# Designing a minibinder against a DUF4145 domain protein

The chemical problem at this site was to cover greasy side chains without stranding the charged and polar groups mixed in among them. The target, a DUF4145 domain-containing protein from Burkholderiales, presented several helices flanked by loops, and the binder was an 89-residue miniprotein. Every structure and binding effect described here was computed rather than measured.

Target sequence: MNTIHVPPEMAIENKVLQLSRAESERGFVVLTMGYLETRLRVLIQKRRDLDGCIKELRATGMLPANLIENLDHMRKARNVFAHEWDVSSLDHERVKQHIDSLRVDPKWVMPERHHSKAYVSNVLAYTASEINREIVTREIESV

Starting binder: SKKAKRYKKAAAELLESIIKKELSNNEEAIEIIKELFSDDGDIEELLKKLFKVLDDDDDNDDDDIDFLLASVFMQFPPLKDVEEEEEKK

The predicted pose of the binder on its target:
Amino acid sequence: MNTIHVPPEMAIENKVLQLSRAESERGFVVLTMGYLETRLRVLIQKRRDLDGCIKELRATGMLPANLIENLDHMRKARNVFAHEWDVSSLDHERVKQHIDSLRVDPKWVMPERHHSKAYVSNVLAYTASEINREIVTREIESV
Amino acid sequence: SKKAKRYKKAAAELLESIIKKELSNNEEAIEIIKELFSDDGDIEELLKKLFKVLDDDDDNDDDDIDFLLASVFMQFPPLKDVEEEEEKK
């Protein structure tokens, strides 16, 4: 980032992506889901943990149902990584079951990049863009 | 809206800067980014073209390509909801 111009509107997201580049699969999921949790709190305008945010989204329908279910699958994957010290891979059976449950429109995921971190990274980045677009559309945040 | 247009411009500038500094200044990729954040074009086709251009360039590291693609998706508005919304406010 030494000479890259980062507009203020992109500063947080660029930082999240830069930090995630160096992360293990475990660290990347924990970091990125933490970021999503902060954006979900903005969207629902309530200070809830991730599970509470997802319950609110189901009740209000502020995001498409498939995104809400993907968030819940990734919450469960994050919880495995956060609580099971010996689980560090997206390919571990207790994590993989949640990755395999993600439902995405294949046109938004690059099929040529099927290693697990790249796939999950694209799914979460797209999810973040949907959350941020909804925040903008609802005029919740002045940025 | 005005906010959405400013966001698109800022996203395109960031992505162009990333390509220039970290992806071999791939001129084809830069042009695709400009088209992707314009008010034109088939977004799905442009994304497929972008990936192909970056992947075909042997100078690009897979990790750098992955970073750019994640950056595109994170900065990009939802593609399936591209109905023209003339903001009233």

Each variant was compared with the template, meaning the best design up to that point. Its swaps were carried forward only if it became the new template.

## 1. Glu44→Gln, Phe73→Thr

Incorporating Glu44→Gln and Phe73→Thr was predicted to reduce affinity. In helix 4 of the binder, Phe73 had nestled among the target's Trp108, Met110, Asn122, Ala125 and Tyr126, with a backbone hydrogen bond to Ser129. Threonine reached only Ala125 and Tyr126. Gln44, in helix 3, added a hydrogen bond to the backbone of target Lys107, but the underfilled pocket probably outweighed it.

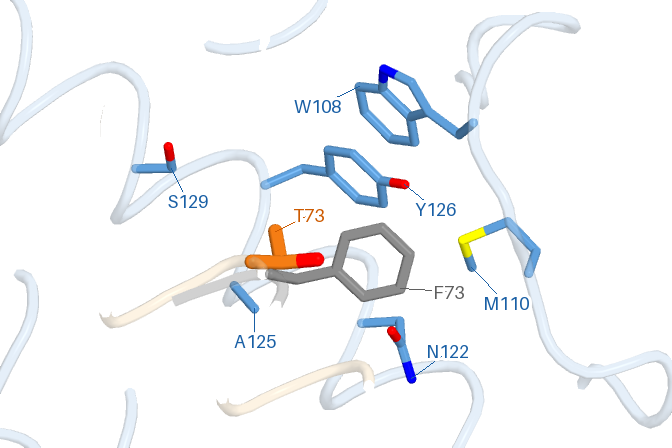
Phe73→Thr beside target Trp108, Met110 and Tyr126, with the old side chain gray, the new one orange and target residues blue. Dashes in these pictures mark polar contacts in a single prediction; the text follows the consensus of the predictions, so the two can differ.

## 2. Ser17→Ile, Ile18→Val, Phe67→Trp

The binder with Ser17→Ile, Ile18→Val and Phe67→Trp was a far weaker predicted hit than the template. It could not be placed reliably on the target. In helix 1, Ser17 had hydrogen-bonded to the backbone of target His5 and Ile18 had touched Ile4, while Phe67 in helix 4 had covered target Leu17, Gln18 and Arg21. Tryptophan may have been too bulky there, but no swap could be singled out.

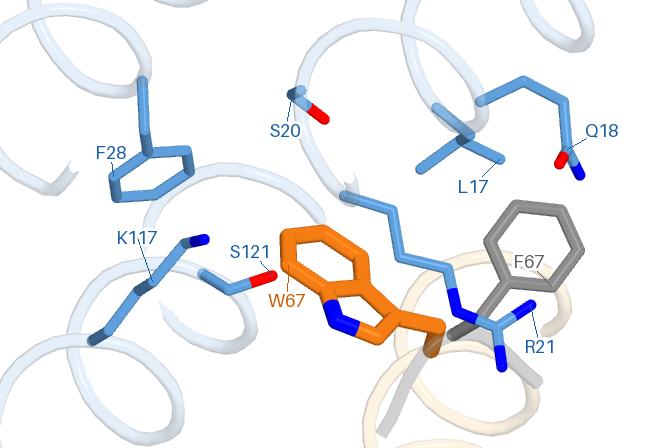
Phe67→Trp near target Leu17, Gln18 and Arg21.

## 3. Ile65→Glu, Leu69→Phe

With Ile65→Glu and Leu69→Phe, the complex was expected to form less readily. Both original helix 4 residues had grazed target Arg113, and Leu69 also Asn122, but neither replacement kept a lasting contact. The binder shifted, parting its Glu22 from target Ile4 and its Phe51 from Glu112 and Arg113. These peripheral positions may have helped to seat the helix.

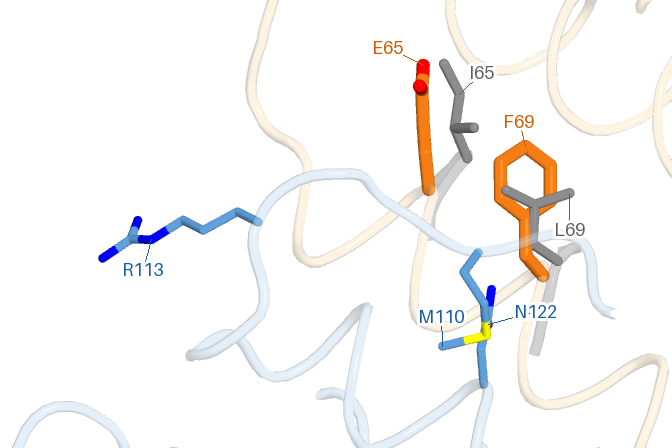
Ile65→Glu and Leu69→Phe near target Met110, Arg113 and Asn122.

## 4. Ala11→Asn, Leu79→Ile

Binding was examined for Ala11→Asn with Leu79→Ile, and the computed result was a loss relative to the template. Asn11 met target Met10 more fully than alanine had, and position 79 engaged the target in neither form. Elsewhere, binder Asp66 lost its hydrogen bond to target His115, and binder Pro77 left Arg133. Contacts at the swapped positions did not explain the decline.

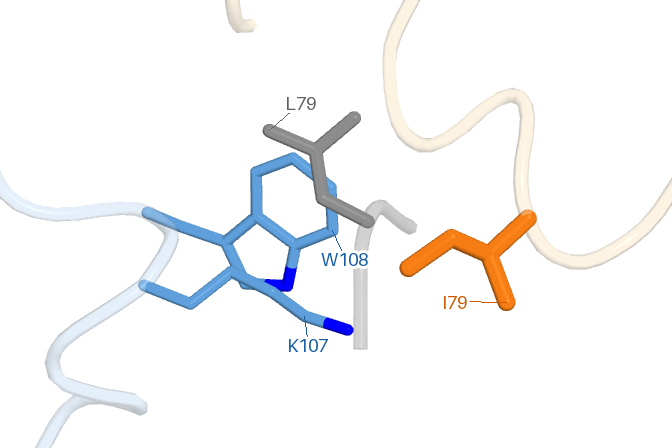
Leu79→Ile near target Lys107 and Trp108, with the old binder laid onto the new pose.

## 5. Ser17→Pro, Asp66→Asn

Ser17→Pro and Asp66→Asn were evaluated together, and the prediction was strongly unfavorable. No dependable binding arrangement emerged. Proline lacks a backbone NH and may have distorted helix 1 beside target His5. Asparagine also removed the charge behind Asp66's salt bridge to target Arg113, so either swap could have contributed.

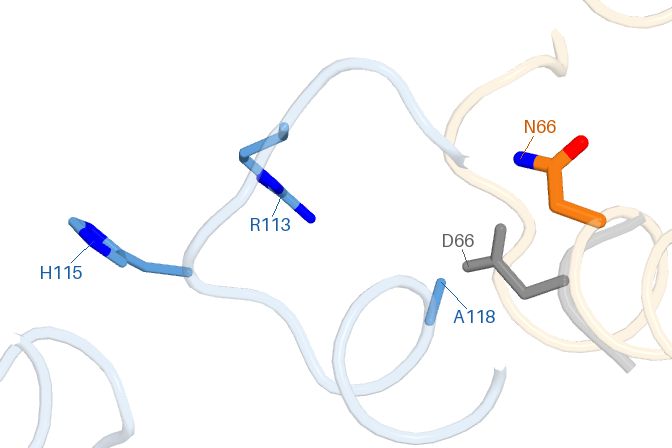
Asp66→Asn near target Arg113, His115 and Ala118.

## 6. Lys3→Leu, Ser17→Val, Pro77→Trp

What Lys3→Leu, Ser17→Val and Pro77→Trp did to predicted binding was reduce it. Leu3 touched target Val143, giving up lysine's contact with Val136 and its hydrogen bond to the Glu141 backbone. Val17 traded the hydrogen bond with target His5 for contact with Ile4, and Trp77 lay against Trp108 and Ser129 instead of Arg133. The new packing apparently failed to repay the lost polar contacts, which included binder Asp66's bond to target His115.

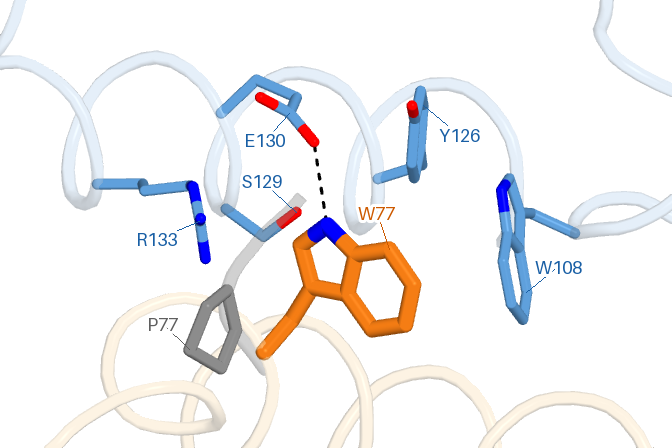
Pro77→Trp among target Trp108, Ser129 and Arg133.

## 7. Ser17→Leu, Ile43→Leu, Phe76→Trp

Introducing Ser17→Leu, Ile43→Leu and Phe76→Trp lowered the modelled affinity. Leu17 rested on target Ile4 in place of serine's hydrogen bond to His5. Leu43 preserved the contact with target Trp108, which Trp76 now reached too, whereas Phe76 had only brushed Ser129. Losing the hydrogen bond may have mattered, but the contacts, mostly gains, offered no clear explanation.

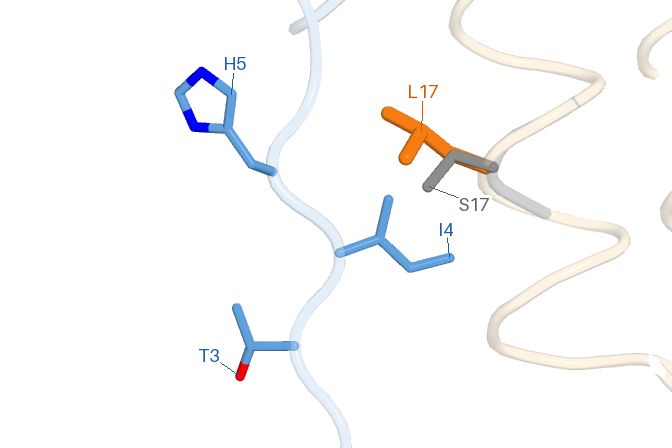
Ser17→Leu beside target Thr3, Ile4 and His5.

## 8. Lys21→Leu, Asp66→Gln, Phe67→Tyr

The binder carrying Lys21→Leu, Asp66→Gln and Phe67→Tyr was predicted to be a much weaker hit, with no trustworthy docked structure. The swaps altered separate footholds on the target: Lys21 at Ile4, Asp66 at Arg113 and His115, and Phe67 at Leu17, Gln18 and Arg21. The lost negative charge was one possible cause, though nothing isolated it. The starting design remained the template.

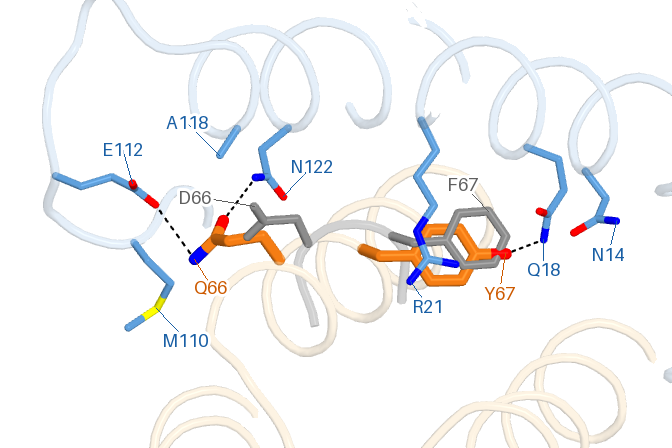
Asp66→Gln and Phe67→Tyr with target Asn14, Gln18, Arg21 and Ala118.

## 9. Glu44→Arg, Asp62→His, Ile65→Leu

After Glu44→Arg, Asp62→His and Ile65→Leu, the complex was predicted to form less readily. Arg44 touched target Val109 as well as Lys107, but brought a positive charge near that lysine. His62 and Leu65 lost their predecessors' faint contacts with target Arg113. The binder moved, gaining contact with Val109 through helix 3 while helix 1 lost contacts with Ile4, Met10 and Val136, apparently a poor exchange.

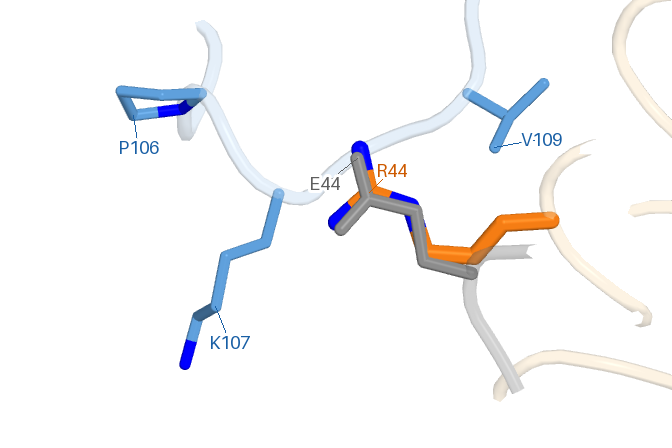
Glu44→Arg beside target Pro106, Lys107 and Val109.

## 10. Lys21→Ile, Phe67→Tyr, Asp81→Glu

For Lys21→Ile, Phe67→Tyr and Asp81→Glu, the computed result was a gain in binding over the template. Ile21 spread across target Asn2, Thr3 and Ile4, where lysine had touched only Ile4. Tyr67 kept the ring's contacts with target Leu17, Gln18 and Arg21 and added hydrogen bonds to Asn14 and Gln18, whose amides are natural partners for a hydroxyl. Glu81 lost aspartate's slight contact with target Arg133.

The first two swaps looked the likelier contributors, although neither was tested alone. Tyr67 had also appeared in variant 8, so it could not by itself explain that collapse. This variant became the template.

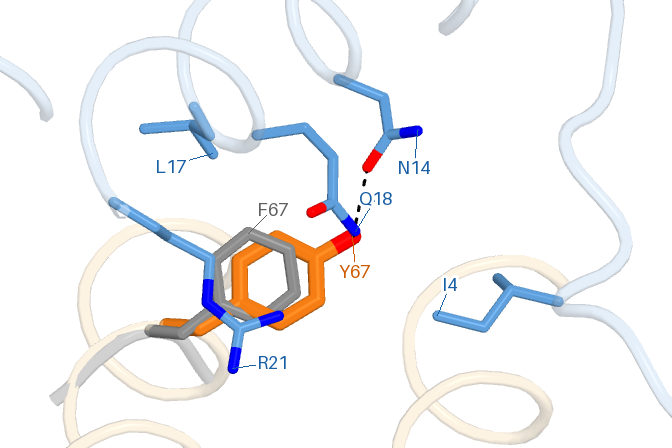
Phe67→Tyr with target Asn14, Leu17, Gln18 and Arg21.

## 11. Ala10→Met, Leu14→Ser, Met74→Gln

Ala10→Met, Leu14→Ser and Met74→Gln were assessed together, and the computed call was strongly unfavorable. The binder found no credible position. Its small Ala10 had fitted against target Pro7, Glu9 and Met10, Leu14 had covered Val6 and Met10, and Met74 had lain among Glu13, Leu17, Ala125 and Ala128. Crowding the first site while making the others polar plausibly disrupted this largely hydrophobic face.

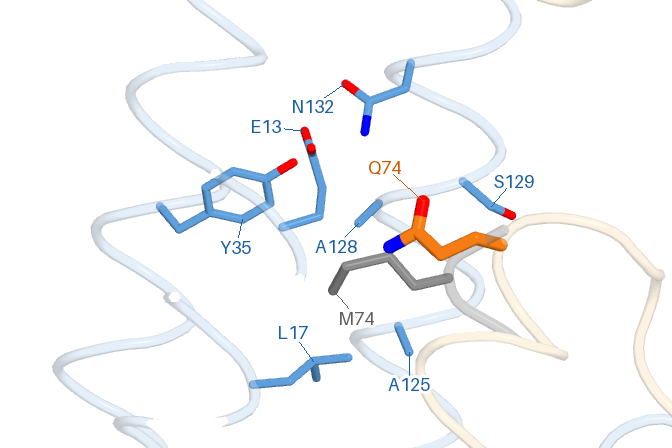
Met74→Gln near target Glu13, Leu17, Ala125 and Ala128, with the variant laid onto the earlier design's pose.

## 12. Phe51→Arg, Gln75→Tyr

What Phe51→Arg and Gln75→Tyr did to predicted binding was improve it. Phe51 had leaned on target Glu112 and Arg113. Arginine instead hydrogen-bonded to the Val109 backbone and touched Pro111, a sensible use of a long donor beside a loop. Tyr75 kept glutamine's contact with target Met10, extended to Glu13 and hydrogen-bonded to the Asn14 backbone.

Binder Leu47 and Lys48 also reached target Val109, while the hydrogen bonds from binder Lys3 and Ser17 disappeared. The credit could not be divided between the swaps, and both entered the new template.

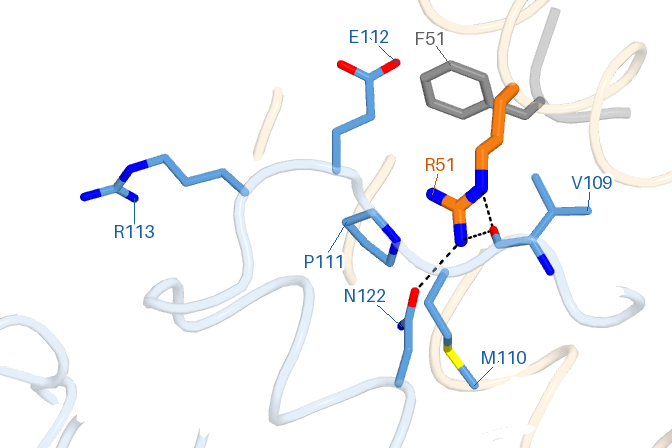
Phe51→Arg along the target loop from Val109 to Arg113.

## 13. Val53→Leu, Asp66→Asn

Incorporating Val53→Leu and Asp66→Asn left predicted affinity about the same. Position 53 stayed clear of the target. In this template Asp66 no longer paired with target Arg113 and only skimmed Ala118 and Asn122, so its charge probably mattered little. Asn66 touched Ala118 and hydrogen-bonded to Ser121 without evident benefit, and the template was retained.

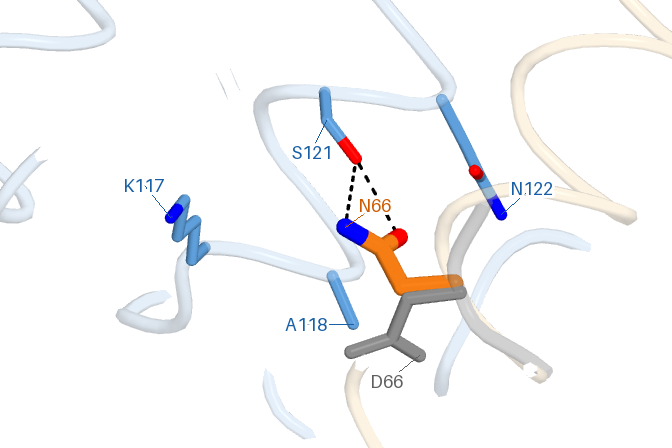
Asp66→Asn near target Ala118, Ser121 and Asn122.

## 14. Glu44→Ala, Asp57→Ser, Asp66→Asn

The binder with Glu44→Ala, Asp57→Ser and Asp66→Asn was a comparable predicted hit to the template. Ala44 still touched target Lys107 but no longer Val109. Loop position 57 had no persistent partner, and Asn66 again met target Ala118. None of these acidic side chains seemed essential in this background, but the swaps were not kept.

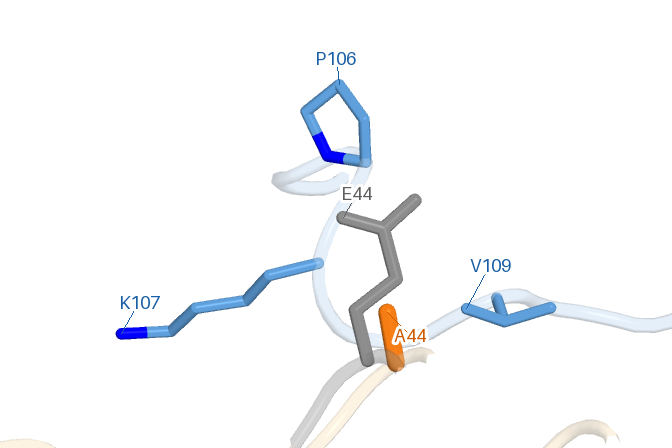
Glu44→Ala beside target Pro106, Lys107 and Val109.

## 15. Glu16→Lys, Asp66→Asn

With Glu16→Lys and Asp66→Asn, the complex was expected to form about as readily as before. Position 16 in helix 1 lay outside the interface, which probably explained why reversing its charge was tolerated. Asn66 once more settled against target Ala118, and the template stood.

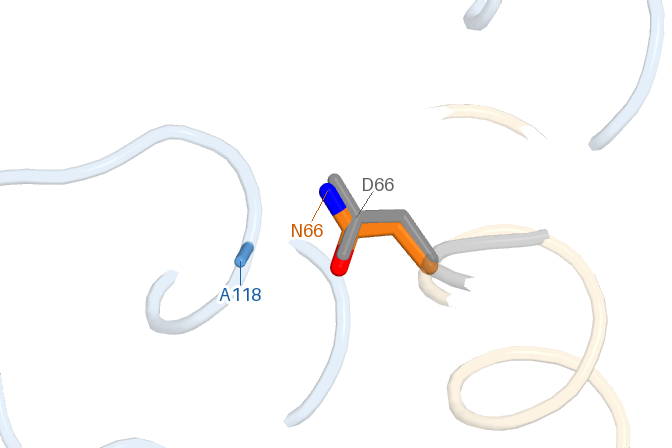
Asp66→Asn next to target Ala118.

## 16. Leu14→Ile, Asp63→Ser, Asp64→Asn

Binding was modelled for Leu14→Ile, Asp63→Ser and Asp64→Asn, and the result was a loss relative to the template. Ile14 held target Val6 and Pro7 but lost Met10. Both aspartates had formed salt bridges with target Arg21, whereas Ser63 scarcely reached it and Asn64 offered only a neutral hydrogen bond. Weaker charge pairing and the poorer fit of isoleucine were both plausible causes.

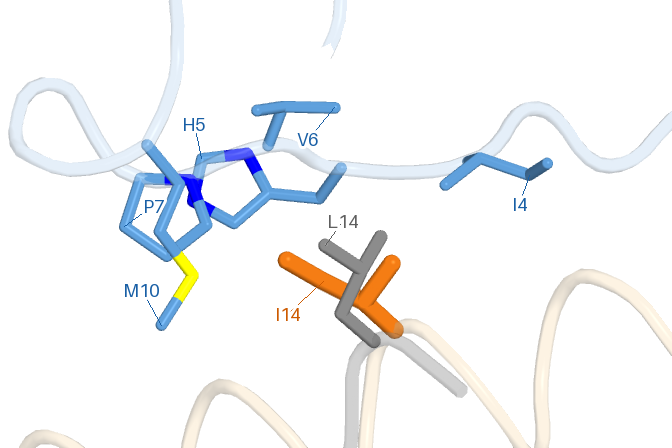
Leu14→Ile beside target Val6, Pro7 and Met10.

## What this target wants from a binder

The best design was variant 12, carrying Lys21→Ile, Phe51→Arg, Phe67→Tyr, Gln75→Tyr and Asp81→Glu. Its predicted binding was far better than that of the start, and its interface was modelled with confidence.

Final binder: SKKAKRYKKAAAELLESIIKIELSNNEEAIEIIKELFSDDGDIEELLKKLRKVLDDDDDNDDDDIDYLLASVFMYFPPLKEVEEEEEKK

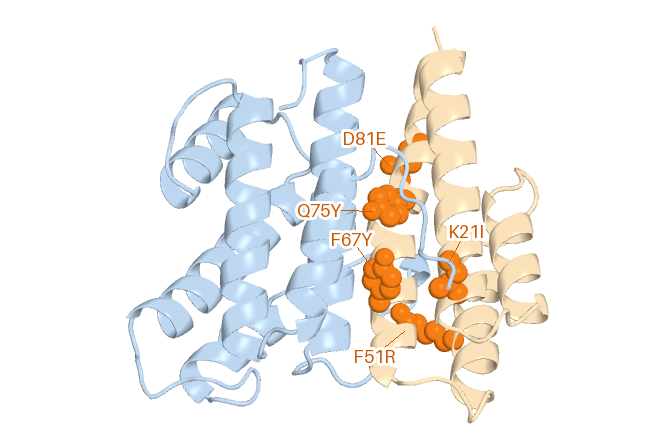
The final complex, with the target pale blue, the binder pale orange and side chains that differ from the start as orange spheres.

The predictions favored a hydrophobic center on the binder, with Phe73 filling the pocket by target Trp108 and Tyr126, Met74 against Leu17 and Ala125, and Ile43 and Leu47 on Trp108. Along helix 1, they favored a small Ala10 and aliphatic Leu14, Ile18 and Ile21 against the target's N-terminal stretch.

Around that center, they favored side chains that both packed and hydrogen-bonded: Tyr67 at target Asn14 and Gln18, Tyr75 at Met10, Glu13 and Asn14, and Arg51 at the Val109 loop. Binder Glu22, Asp63 and Asp64 supplied negative charge for target Arg21. Positions 16, 44, 53, 57 and 66 tolerated the swaps tried on the final template. Glu81 ended near the like-charged target Glu130, so its presence was no evidence of benefit.

With the caveat that every swap came in company, the predictions argued against shrinking Phe73, making positions 14 and 74 polar, putting proline in helix 1, neutralizing the acids facing target Arg21, and adding hydrophobic bulk merely to gain contact.